# Substitutions in a minibinder against a barstar domain-containing protein

The target was a barstar (barnase inhibitor) domain-containing protein from Bacteroidota, or possibly one domain of it.

Target sequence: MALILENTNQVEFHSDLNNLISPFKEKFKSLNWLVAEQDYLILDSSDSKFTNKINLDSDFFQFDGHELLDILEGHNIQFNWGIFCGMTNRLNYIREEDLPFADGNSRIWSHPDEFFYSNSEIEIICFDSSLTVLKFRDHKIEESWRRVFTDAKKLEK

Starting minibinder sequence: GKEERRQELLARRDEIYDQHEVVRTKLFAAPRALRQAKADNDGSDESKKEIERLKKLIAKYKKQRRQLQEELDVVLKQIEEVEAQ

In silico complex, binder last:
């Protein structure tokens, strides 16, 4: 089930990931995260620890959930774009052409129930700082999230 | 003075934000073009050259984006130092 959050004051900005993940923080930590098509600015001056964990030129990153949460909580990062795929297992091999993408990807809108990966439990897509799409394989987690983010709408097409 | 320097640093920070947006717009268009060029690839030398040109262009813009973040880190540090006296 795909949900869209836009035009809301429930978040300070549409890629406010720490706020967005709060209803499923334990699940977030249990997953292995692929981050792709990221475009962000790091807005704090203490970046040396961050640069040891993030190659700024990389096409994608993989983190366990504890590692990614530490990065998100330890830094002021504004994602303009980014795809976050939370999976039960890390991907051992990723071809560049197989990376998920959001910009110009009509399937996100025409096939809103599709996940980028069959083993994704949760996927988060940040669009141009203007909206966020979240997908939950577990309907209980989805309902818990919707109870907090009541402005979210089901993505229909 | 101190306030004039602070304002100069804030102005430079804002210039970097604007420059990042310009680079991001280019990085918006080039990967889309690359996906199309790969889809159009007929195995000819010209098709292969276009794919390689686009890969190099994307790498160039990624480097520019990284350099902007590096400059932003310096400016943010300088602002913090001025504000701390």
């Amino acid at each position: 089930m795909a949900l869209i959050l836009e035009n809301t004051n429930q978040v300070e900005f549409h890629s406010d990931l720490n706020n967005l993940i709060s209803p499923f923080k334990e699940k977030f930590k249990s997953l292995n995260w692929l981050v792709a098509e990221q475009d962000y600015l790091i807005l704090d001056s203490s970046d040396s620890k961050f640069t040891n964990k993030i190659n700024l030129d990389s096409d994608f990153f993989q983190f366990d959930g504890h590692e990614l949460l530490d990065i998100l909580e330890g830094h002021n990062i504004q994602f303009n774009w980014g795809i976050f795929c939370g999976m039960t297992n890390r991907l051992n091999y990723i071809r560049e052409e197989d990376l998920p993408f959001a910009d110009g990807n009509s399937r996100i809108w025409s096939h809103p129930d599709e996940f980028f990966y069959s083993n994704s439990e949760i996927e988060i897509i940040c669009f141009d700082s203007s909206l966020t799409v979240l997908k939950f394989r577990d309907h209980k987690i989805e309902e818990s999230w919707r109870r907090v983010f009541t402005d979210a709408k089901k993505l229909e097409k | 003075g101190k306030e004039e320097r602070r304002q100069e640093l804030l102005a430079r920070r804002d210039e970097i934000y604007d420059q990042h947006e310009v680079v991001r717009t280019k990085l918006f268009a080039a990967p889309r073009a690359l996906r199309q060029a790969k889809a159009d690839n007929d195995g000819s030398d010209e098709s292969k050259k276009e794919i390689e040109r686009l890969k190099k262009l994307i790498a160039k813009y990624k480097k520019q984006r990284r350099q902007l973040q590096e400059e932003l880190d310096v400016v943010l540090k300088q602002i913090e130092e001025v504000e701390a006296q």

All structures and binding outcomes described here were predicted by computation, not measured.

## Arginine 35 to isoleucine

Changing arginine 35 to isoleucine in the binder's first helix strengthened predicted binding over the starting design. Arg35 had rested against target Phe101 and hydrogen-bonded to the backbone of Asp103, whereas isoleucine lay against target Glu96 and Glu97. Binder Arg24 and Arg32 also lost salt bridges, so the contacts did not readily explain the gain. This design became the incumbent, the best so far and the basis for further substitution.

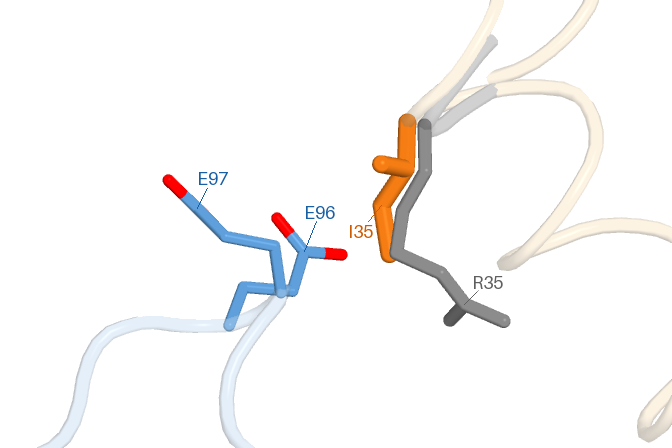
Arginine 35 to isoleucine, with the old side chain in gray, the new one in orange, and target Glu96 and Glu97 in blue. Dashes in these pictures mark polar contacts in a single prediction; a bond that most other predictions lack is treated as absent in the text.

## Proline 31 to arginine and aspartate 45 to alanine

A design combining proline 31 to arginine in the first helix with aspartate 45 to alanine in the second ranked higher than the incumbent. Pro31 had only grazed target Glu96, and arginine similarly brushed Glu37 and Asp59, while binder position 45 made no lasting contact in either form. Elsewhere, binder Arg24 gained a salt bridge to target Asp39 and contact with Asn80, and binder Tyr17 regained target Leu43. Removing proline may have steadied the helix, and added positive charge may have suited this acidic surface, but neither substitution could be credited alone. Both were carried forward.

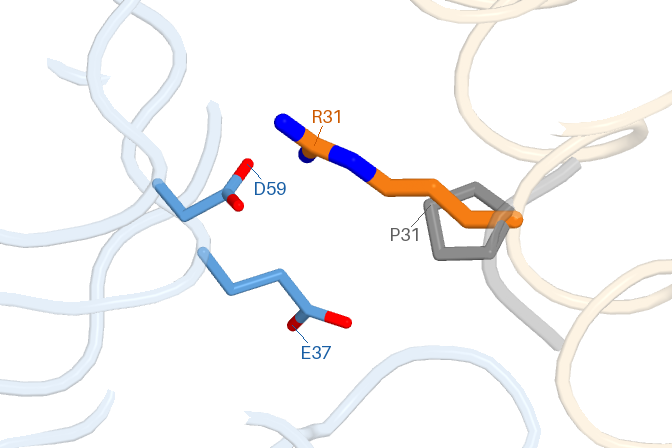
Proline 31 to arginine, with target Glu37 and Asp59.

## Histidine 20 to isoleucine

With histidine 20 changed to isoleucine in the first helix, the design ranked far lower and was discarded. His20 had hydrogen-bonded to target Asp39 and leaned on Leu41, both in a strand. The variant could not be placed reliably on the target, so its contacts were unknown. Isoleucine has neither a flat ring nor side-chain hydrogen bonding, and either loss could have mattered.

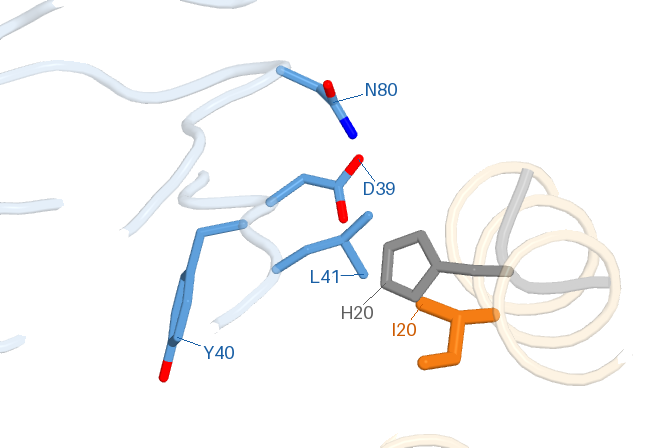
Histidine 20 to isoleucine, with target Asp39, Tyr40, Leu41 and Asn80.

## Arginine 65 to lysine and glutamine 69 to methionine

Predicted binding was much weaker after two substitutions in the second helix, arginine 65 to lysine and glutamine 69 to methionine. Lysine kept the salt bridge to target Asp39 but lacked arginine's hydrogen bond to the Gln38 backbone. Methionine lay against target Tyr40 and Leu41, giving up glutamine's bond to the Ile42 backbone. Binder His20 also lost its bond to target Asp39. The missing backbone bonds were a plausible cause, though the blame could not be divided, and neither substitution was kept.

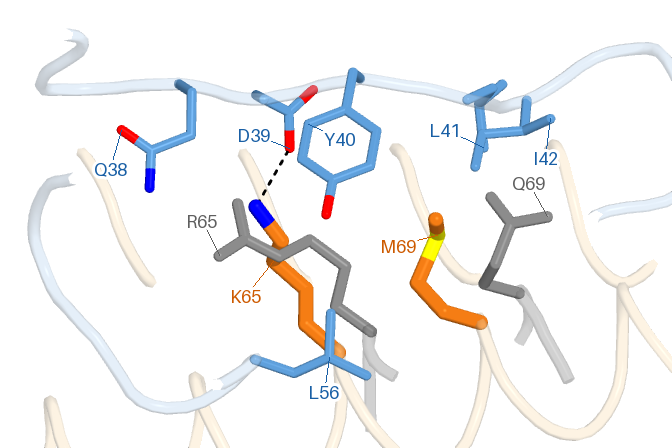
Arginine 65 to lysine and glutamine 69 to methionine, with target Gln38 through Ile42 and Leu56.

## Arginine 66 to aspartate

Changing arginine 66 to aspartate in the second helix lowered the design's rank, leaving the incumbent in place. Arg66 had stretched across target Leu56 and Asp57, forming a salt bridge with the latter. The short aspartate scarcely reached Leu56, and its negative charge was probably ill suited to a loop that was already acidic.

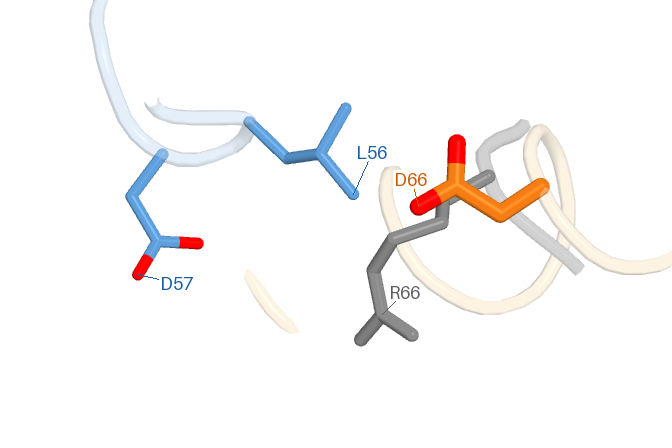
Arginine 66 to aspartate, with target Leu56 and Asp57.

## Lysine 62 to phenylalanine

The substitution of lysine 62 to phenylalanine, also in the second helix, weakened predicted binding and was not retained. Lys62 had formed a hydrogen bond to the backbone of target Asp57 and a salt bridge with Asp59. The ring lay along target Asp57, Ser58 and Asp59 but could supply neither interaction. Binder Arg31 picked up a salt bridge to target Asp59, apparently without making up the loss.

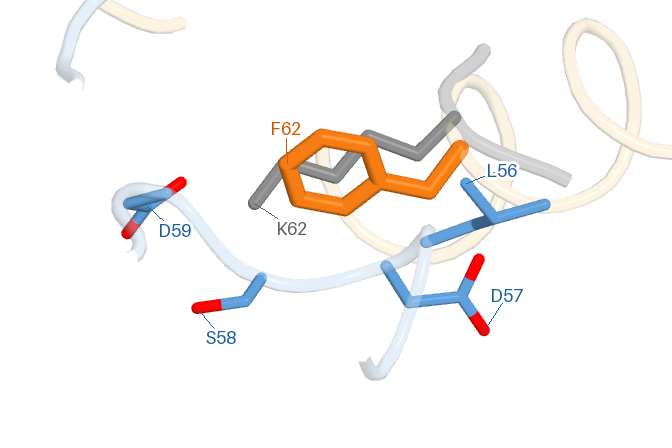
Lysine 62 to phenylalanine, with target Leu56 through Asp59.

## Arginine 66 to isoleucine and leucine 76 to lysine

Together, arginine 66 to isoleucine and leucine 76 to lysine in the second helix ranked far below the incumbent. Isoleucine preserved contact with target Leu56 and Asp57 but not the salt bridge. Leu76 had nestled against target Leu43, Asp44 and Ser45, whereas lysine left Ser45 and hydrogen-bonded to the backbone of Ile42, Leu43 and Asp44. Binder His20 lost its bond to target Asp39. The cost of partly burying a charge may have offset the new bonds, although neither substitution was isolated. Both were dropped.

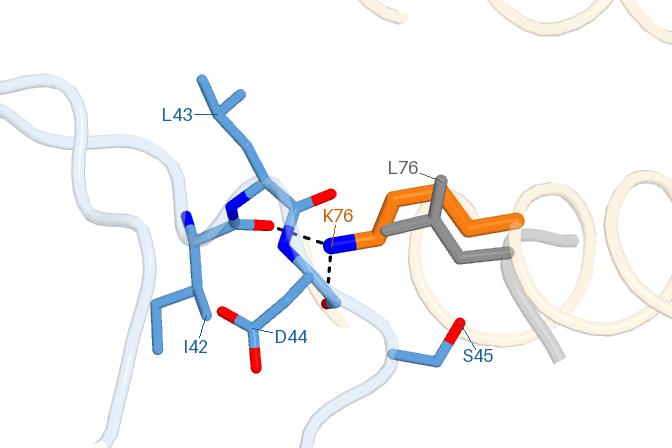
Leucine 76 to lysine, with target Ile42 through Ser45.

## Arginine 66 to asparagine

Predicted binding was weaker with arginine 66 changed to asparagine, and the incumbent stood. Asparagine still touched target Leu56, but offered Asp57 a neutral hydrogen bond in place of a salt bridge. As with aspartate here, binder Arg24 also lost its salt bridge to target Asp39. Avoiding repulsion thus seemed insufficient, suggesting that arginine's charge or reach was useful in itself.

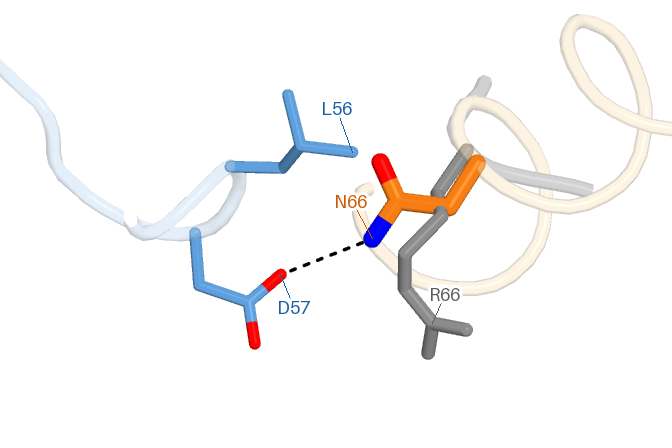
Arginine 66 to asparagine, with target Leu56 and Asp57.

## Lysine 62 to tyrosine

The design carrying lysine 62 to tyrosine ranked lower and was set aside. Tyrosine rested on target Asp57 and Asp59 and hydrogen-bonded to Asp59, but lysine's salt bridge and backbone bond were gone. Since both aromatic replacements had fallen short, with or without a hydroxyl, this acidic loop appeared to prefer a flexible, positively charged partner.

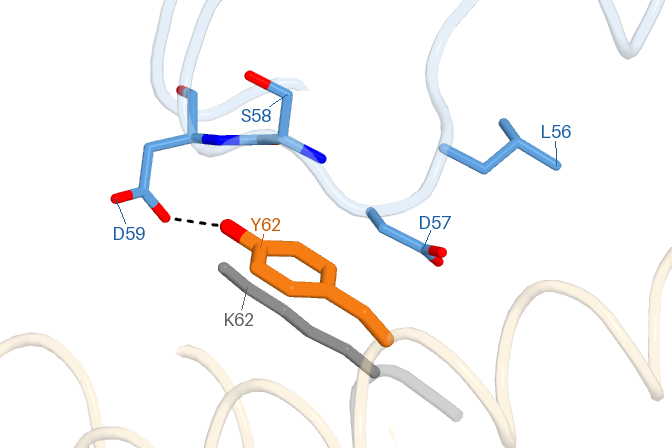
Lysine 62 to tyrosine, with target Leu56 through Asp59.

## Arginine 65 to methionine

Changing arginine 65 to methionine weakened predicted binding greatly, so arginine stayed. Its guanidinium group had engaged both the side chain of target Asp39 and the backbone of Gln38, whereas methionine only skimmed Asp39. A long side chain without charge or hydrogen-bond donors seemed inadequate. The earlier lysine design hinted that charge alone was also insufficient, though it had carried another substitution.

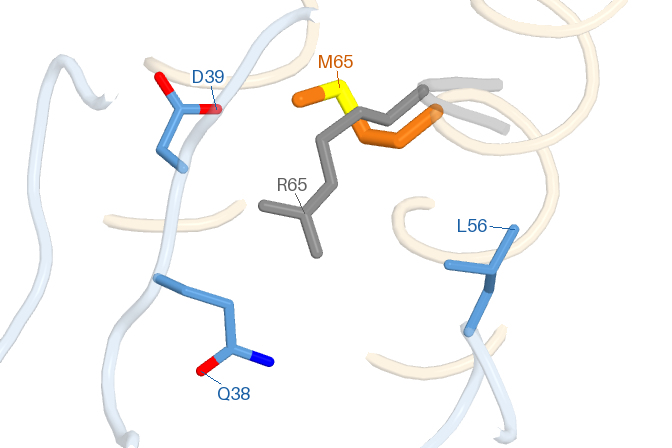
Arginine 65 to methionine, with target Gln38, Asp39 and Leu56.

## Phenylalanine 28 to histidine and lysine 38 to arginine

Pairing phenylalanine 28 to histidine with lysine 38 to arginine in the first helix gave a lower rank, and neither was adopted. Phe28 had sat against target Glu37, Asp39, Trp81 and Asp103. Histidine lost Asp39 but added a hydrogen bond to Asp103. Where Lys38 had lacked a stable partner, arginine formed a salt bridge with target Glu96 and touched Glu97. These added polar contacts apparently did not outweigh the losses.

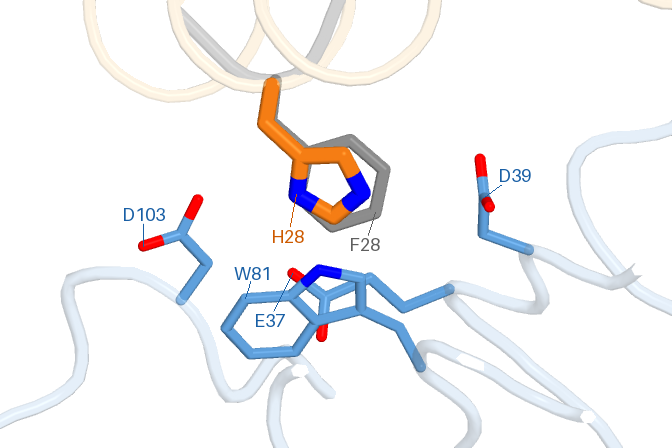
Phenylalanine 28 to histidine, with target Glu37, Asp39, Trp81 and Asp103.

## Histidine 20 to proline and glutamate 80 to lysine

Histidine 20 to proline, combined with glutamate 80 to lysine near the end of the second helix, left predicted binding far weaker. Proline still touched target Leu41 but could not hydrogen-bond to Asp39, and lysine lost glutamate's bond to target Ser45. Proline could also have distorted the first helix, along which several contacts shifted. This design alone could not separate the two effects, and it was discarded.

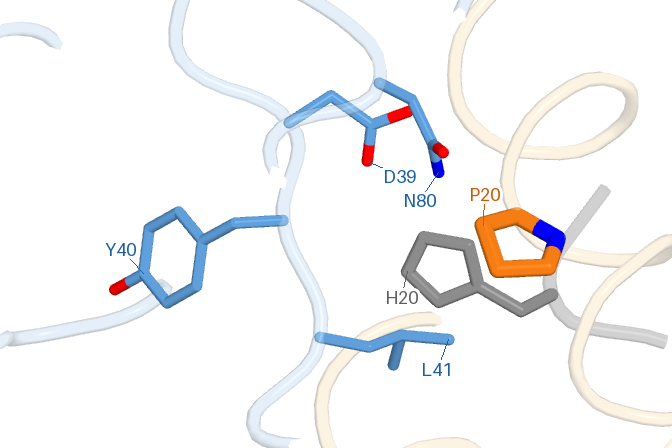
Histidine 20 to proline, with target Asp39, Tyr40, Leu41 and Asn80.

## Arginine 32 to histidine and arginine 66 to asparagine

A design with arginine 32 to histidine in the first helix and arginine 66 to asparagine in the second ranked lower and was not kept. His32 traded arginine's salt bridge with target Asp103 for a hydrogen bond to Glu37 and contact with Phe101. Asn66 again made a hydrogen bond instead of a salt bridge to target Asp57. Because asparagine alone had already lowered the rank, histidine's contribution remained uncertain.

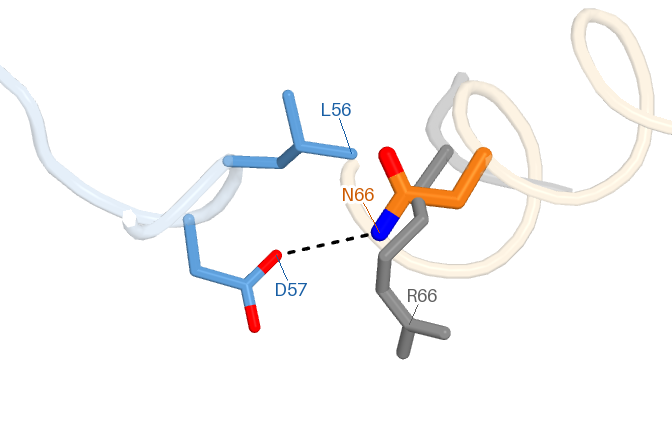
Arginine 66 to asparagine in the paired design, with target Leu56 and Asp57.

## Glutamate 80 to lysine

On its own, glutamate 80 to lysine left predicted binding essentially unchanged, and the incumbent was retained. The hydrogen bond to target Ser45 gave way to a glancing contact, so that bond seemed dispensable. This pointed to proline at binder position 20 as the main cause of the earlier pair's large decline.

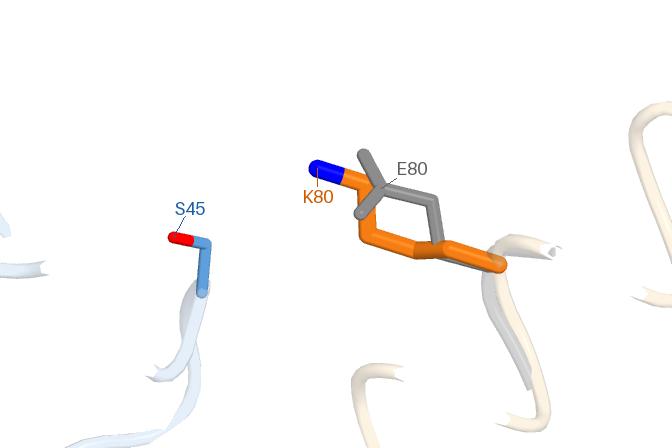
Glutamate 80 to lysine, with target Ser45.

## Isoleucine 35 to arginine

Returning isoleucine 35 to arginine raised the rank, and this design became the incumbent. Isoleucine had by then come to rest on target Phe101. Arginine kept that contact and restored the hydrogen bond to the backbone of target Asp103. That bond may have helped, but it had also been present in the starting design, where isoleucine was preferred. The preference therefore seemed to depend on the intervening substitutions, perhaps the removal of binder Pro31 one helical turn away.

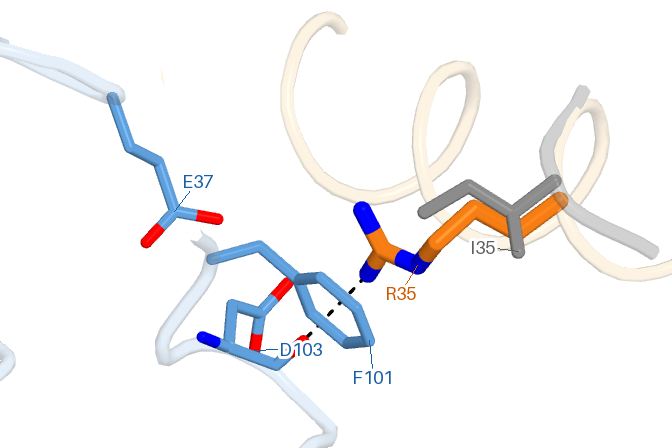
Isoleucine 35 to arginine, with target Glu37, Phe101 and Asp103.

## Arginine 35 to lysine and leucine 72 to alanine

Against the new incumbent, arginine 35 to lysine with leucine 72 to alanine gave weaker predicted binding. Lysine stayed beside target Phe101 but missed the Asp103 backbone. In the second helix, alanine gave up leucine's faint contacts with target Leu41, Ile42 and Leu43. Either loss could have been responsible, and both substitutions were dropped.

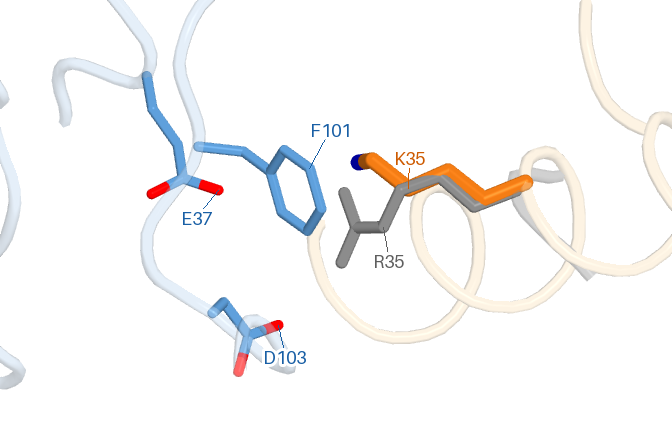
Arginine 35 to lysine, with target Glu37, Phe101 and Asp103.

## Phenylalanine 28 to histidine

Made alone, phenylalanine 28 to histidine ranked lower and was not retained. As before, histidine gained a hydrogen bond to target Asp103 and lost contact with Asp39, while binder His20 lost its own bond to that same Asp39. The agreement between the two designs suggested that the larger, nonpolar ring fitted better beside target Trp81.

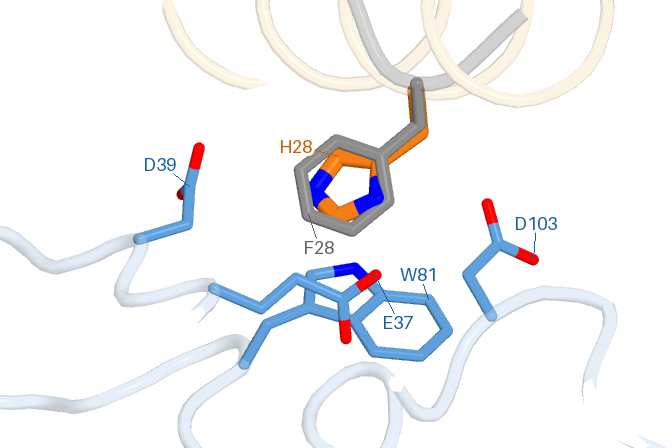
Phenylalanine 28 to histidine as a single substitution, with target Glu37, Asp39, Trp81 and Asp103.

## Threonine 25 to isoleucine

Changing threonine 25 to isoleucine in the first helix made no appreciable difference to the rank, so threonine remained. Neither side chain engaged the target consistently. Binder His20 moved its hydrogen bond from target Asp39 to the backbone of Tyr40, suggesting that its exact partner could vary at little cost.

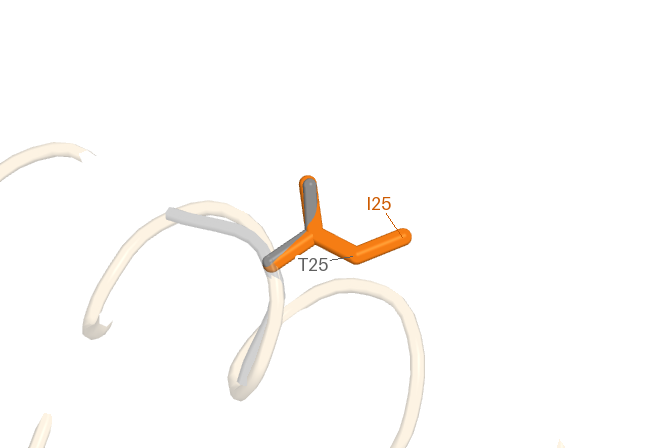
Threonine 25 to isoleucine, with no target residue near enough to be drawn.

## The design with proline 31 to arginine and aspartate 45 to alanine

The best design overall was the incumbent obtained by restoring Arg35, and it ranked far higher than the start. Its only net substitutions were proline 31 to arginine and aspartate 45 to alanine. Neither made substantial target contact, so their joint benefit was probably indirect.

Final minibinder sequence: GKEERRQELLARRDEIYDQHEVVRTKLFAARRALRQAKADNDGSAESKKEIERLKKLIAKYKKQRRQLQEELDVVLKQIEEVEAQ

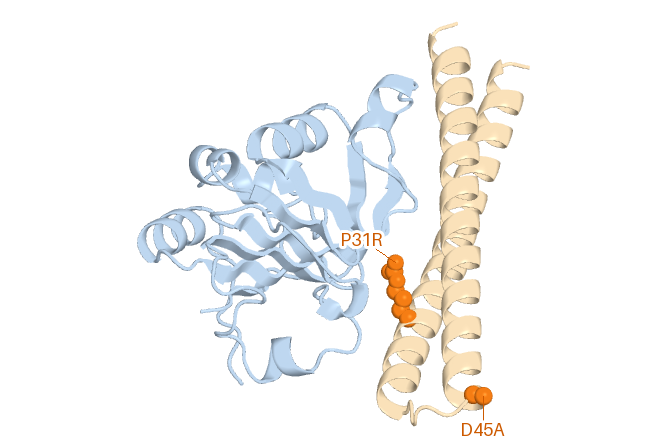
The final complex, with the target in pale blue, the binder in pale orange, and the substituted binder side chains Arg31 and Ala45 as orange spheres.

## What the predictions favored

Around target Gln38 to Ile42, the predictions favored binder side chains able to form hydrogen bonds. His20 and Arg65 had the clearest support, since replacing either alone with a nonpolar residue greatly weakened predicted binding. Binder Gln69 also bonded to this stretch but was tested only in a pair. Opposite the loop bearing target Asp57 and Asp59, long, positively charged residues were preferred, namely binder Lys62 and Arg66.

Beside target Trp81, binder Phe28 was favored over histidine. Binder Arg35 suited target Phe101 and Asp103, although it outranked isoleucine only once the binder carried Arg31 and Ala45. Binder Arg32 paired with target Asp103, and binder Tyr17 and Leu76 covered target Leu43, but their individual importance was not established. Binder positions 25 and 80 tolerated the single substitutions tried.

The predictions disfavored proline or isoleucine at binder position 20, aromatic rings at 62, and loss of positive charge at 65 or 66. New hydrogen bonds often failed to compensate for the contacts they displaced. On the whole, the favored binder had helices uninterrupted by proline, kept its hydrogen bonds to the target's strand, and met the surrounding aspartates with arginine and lysine.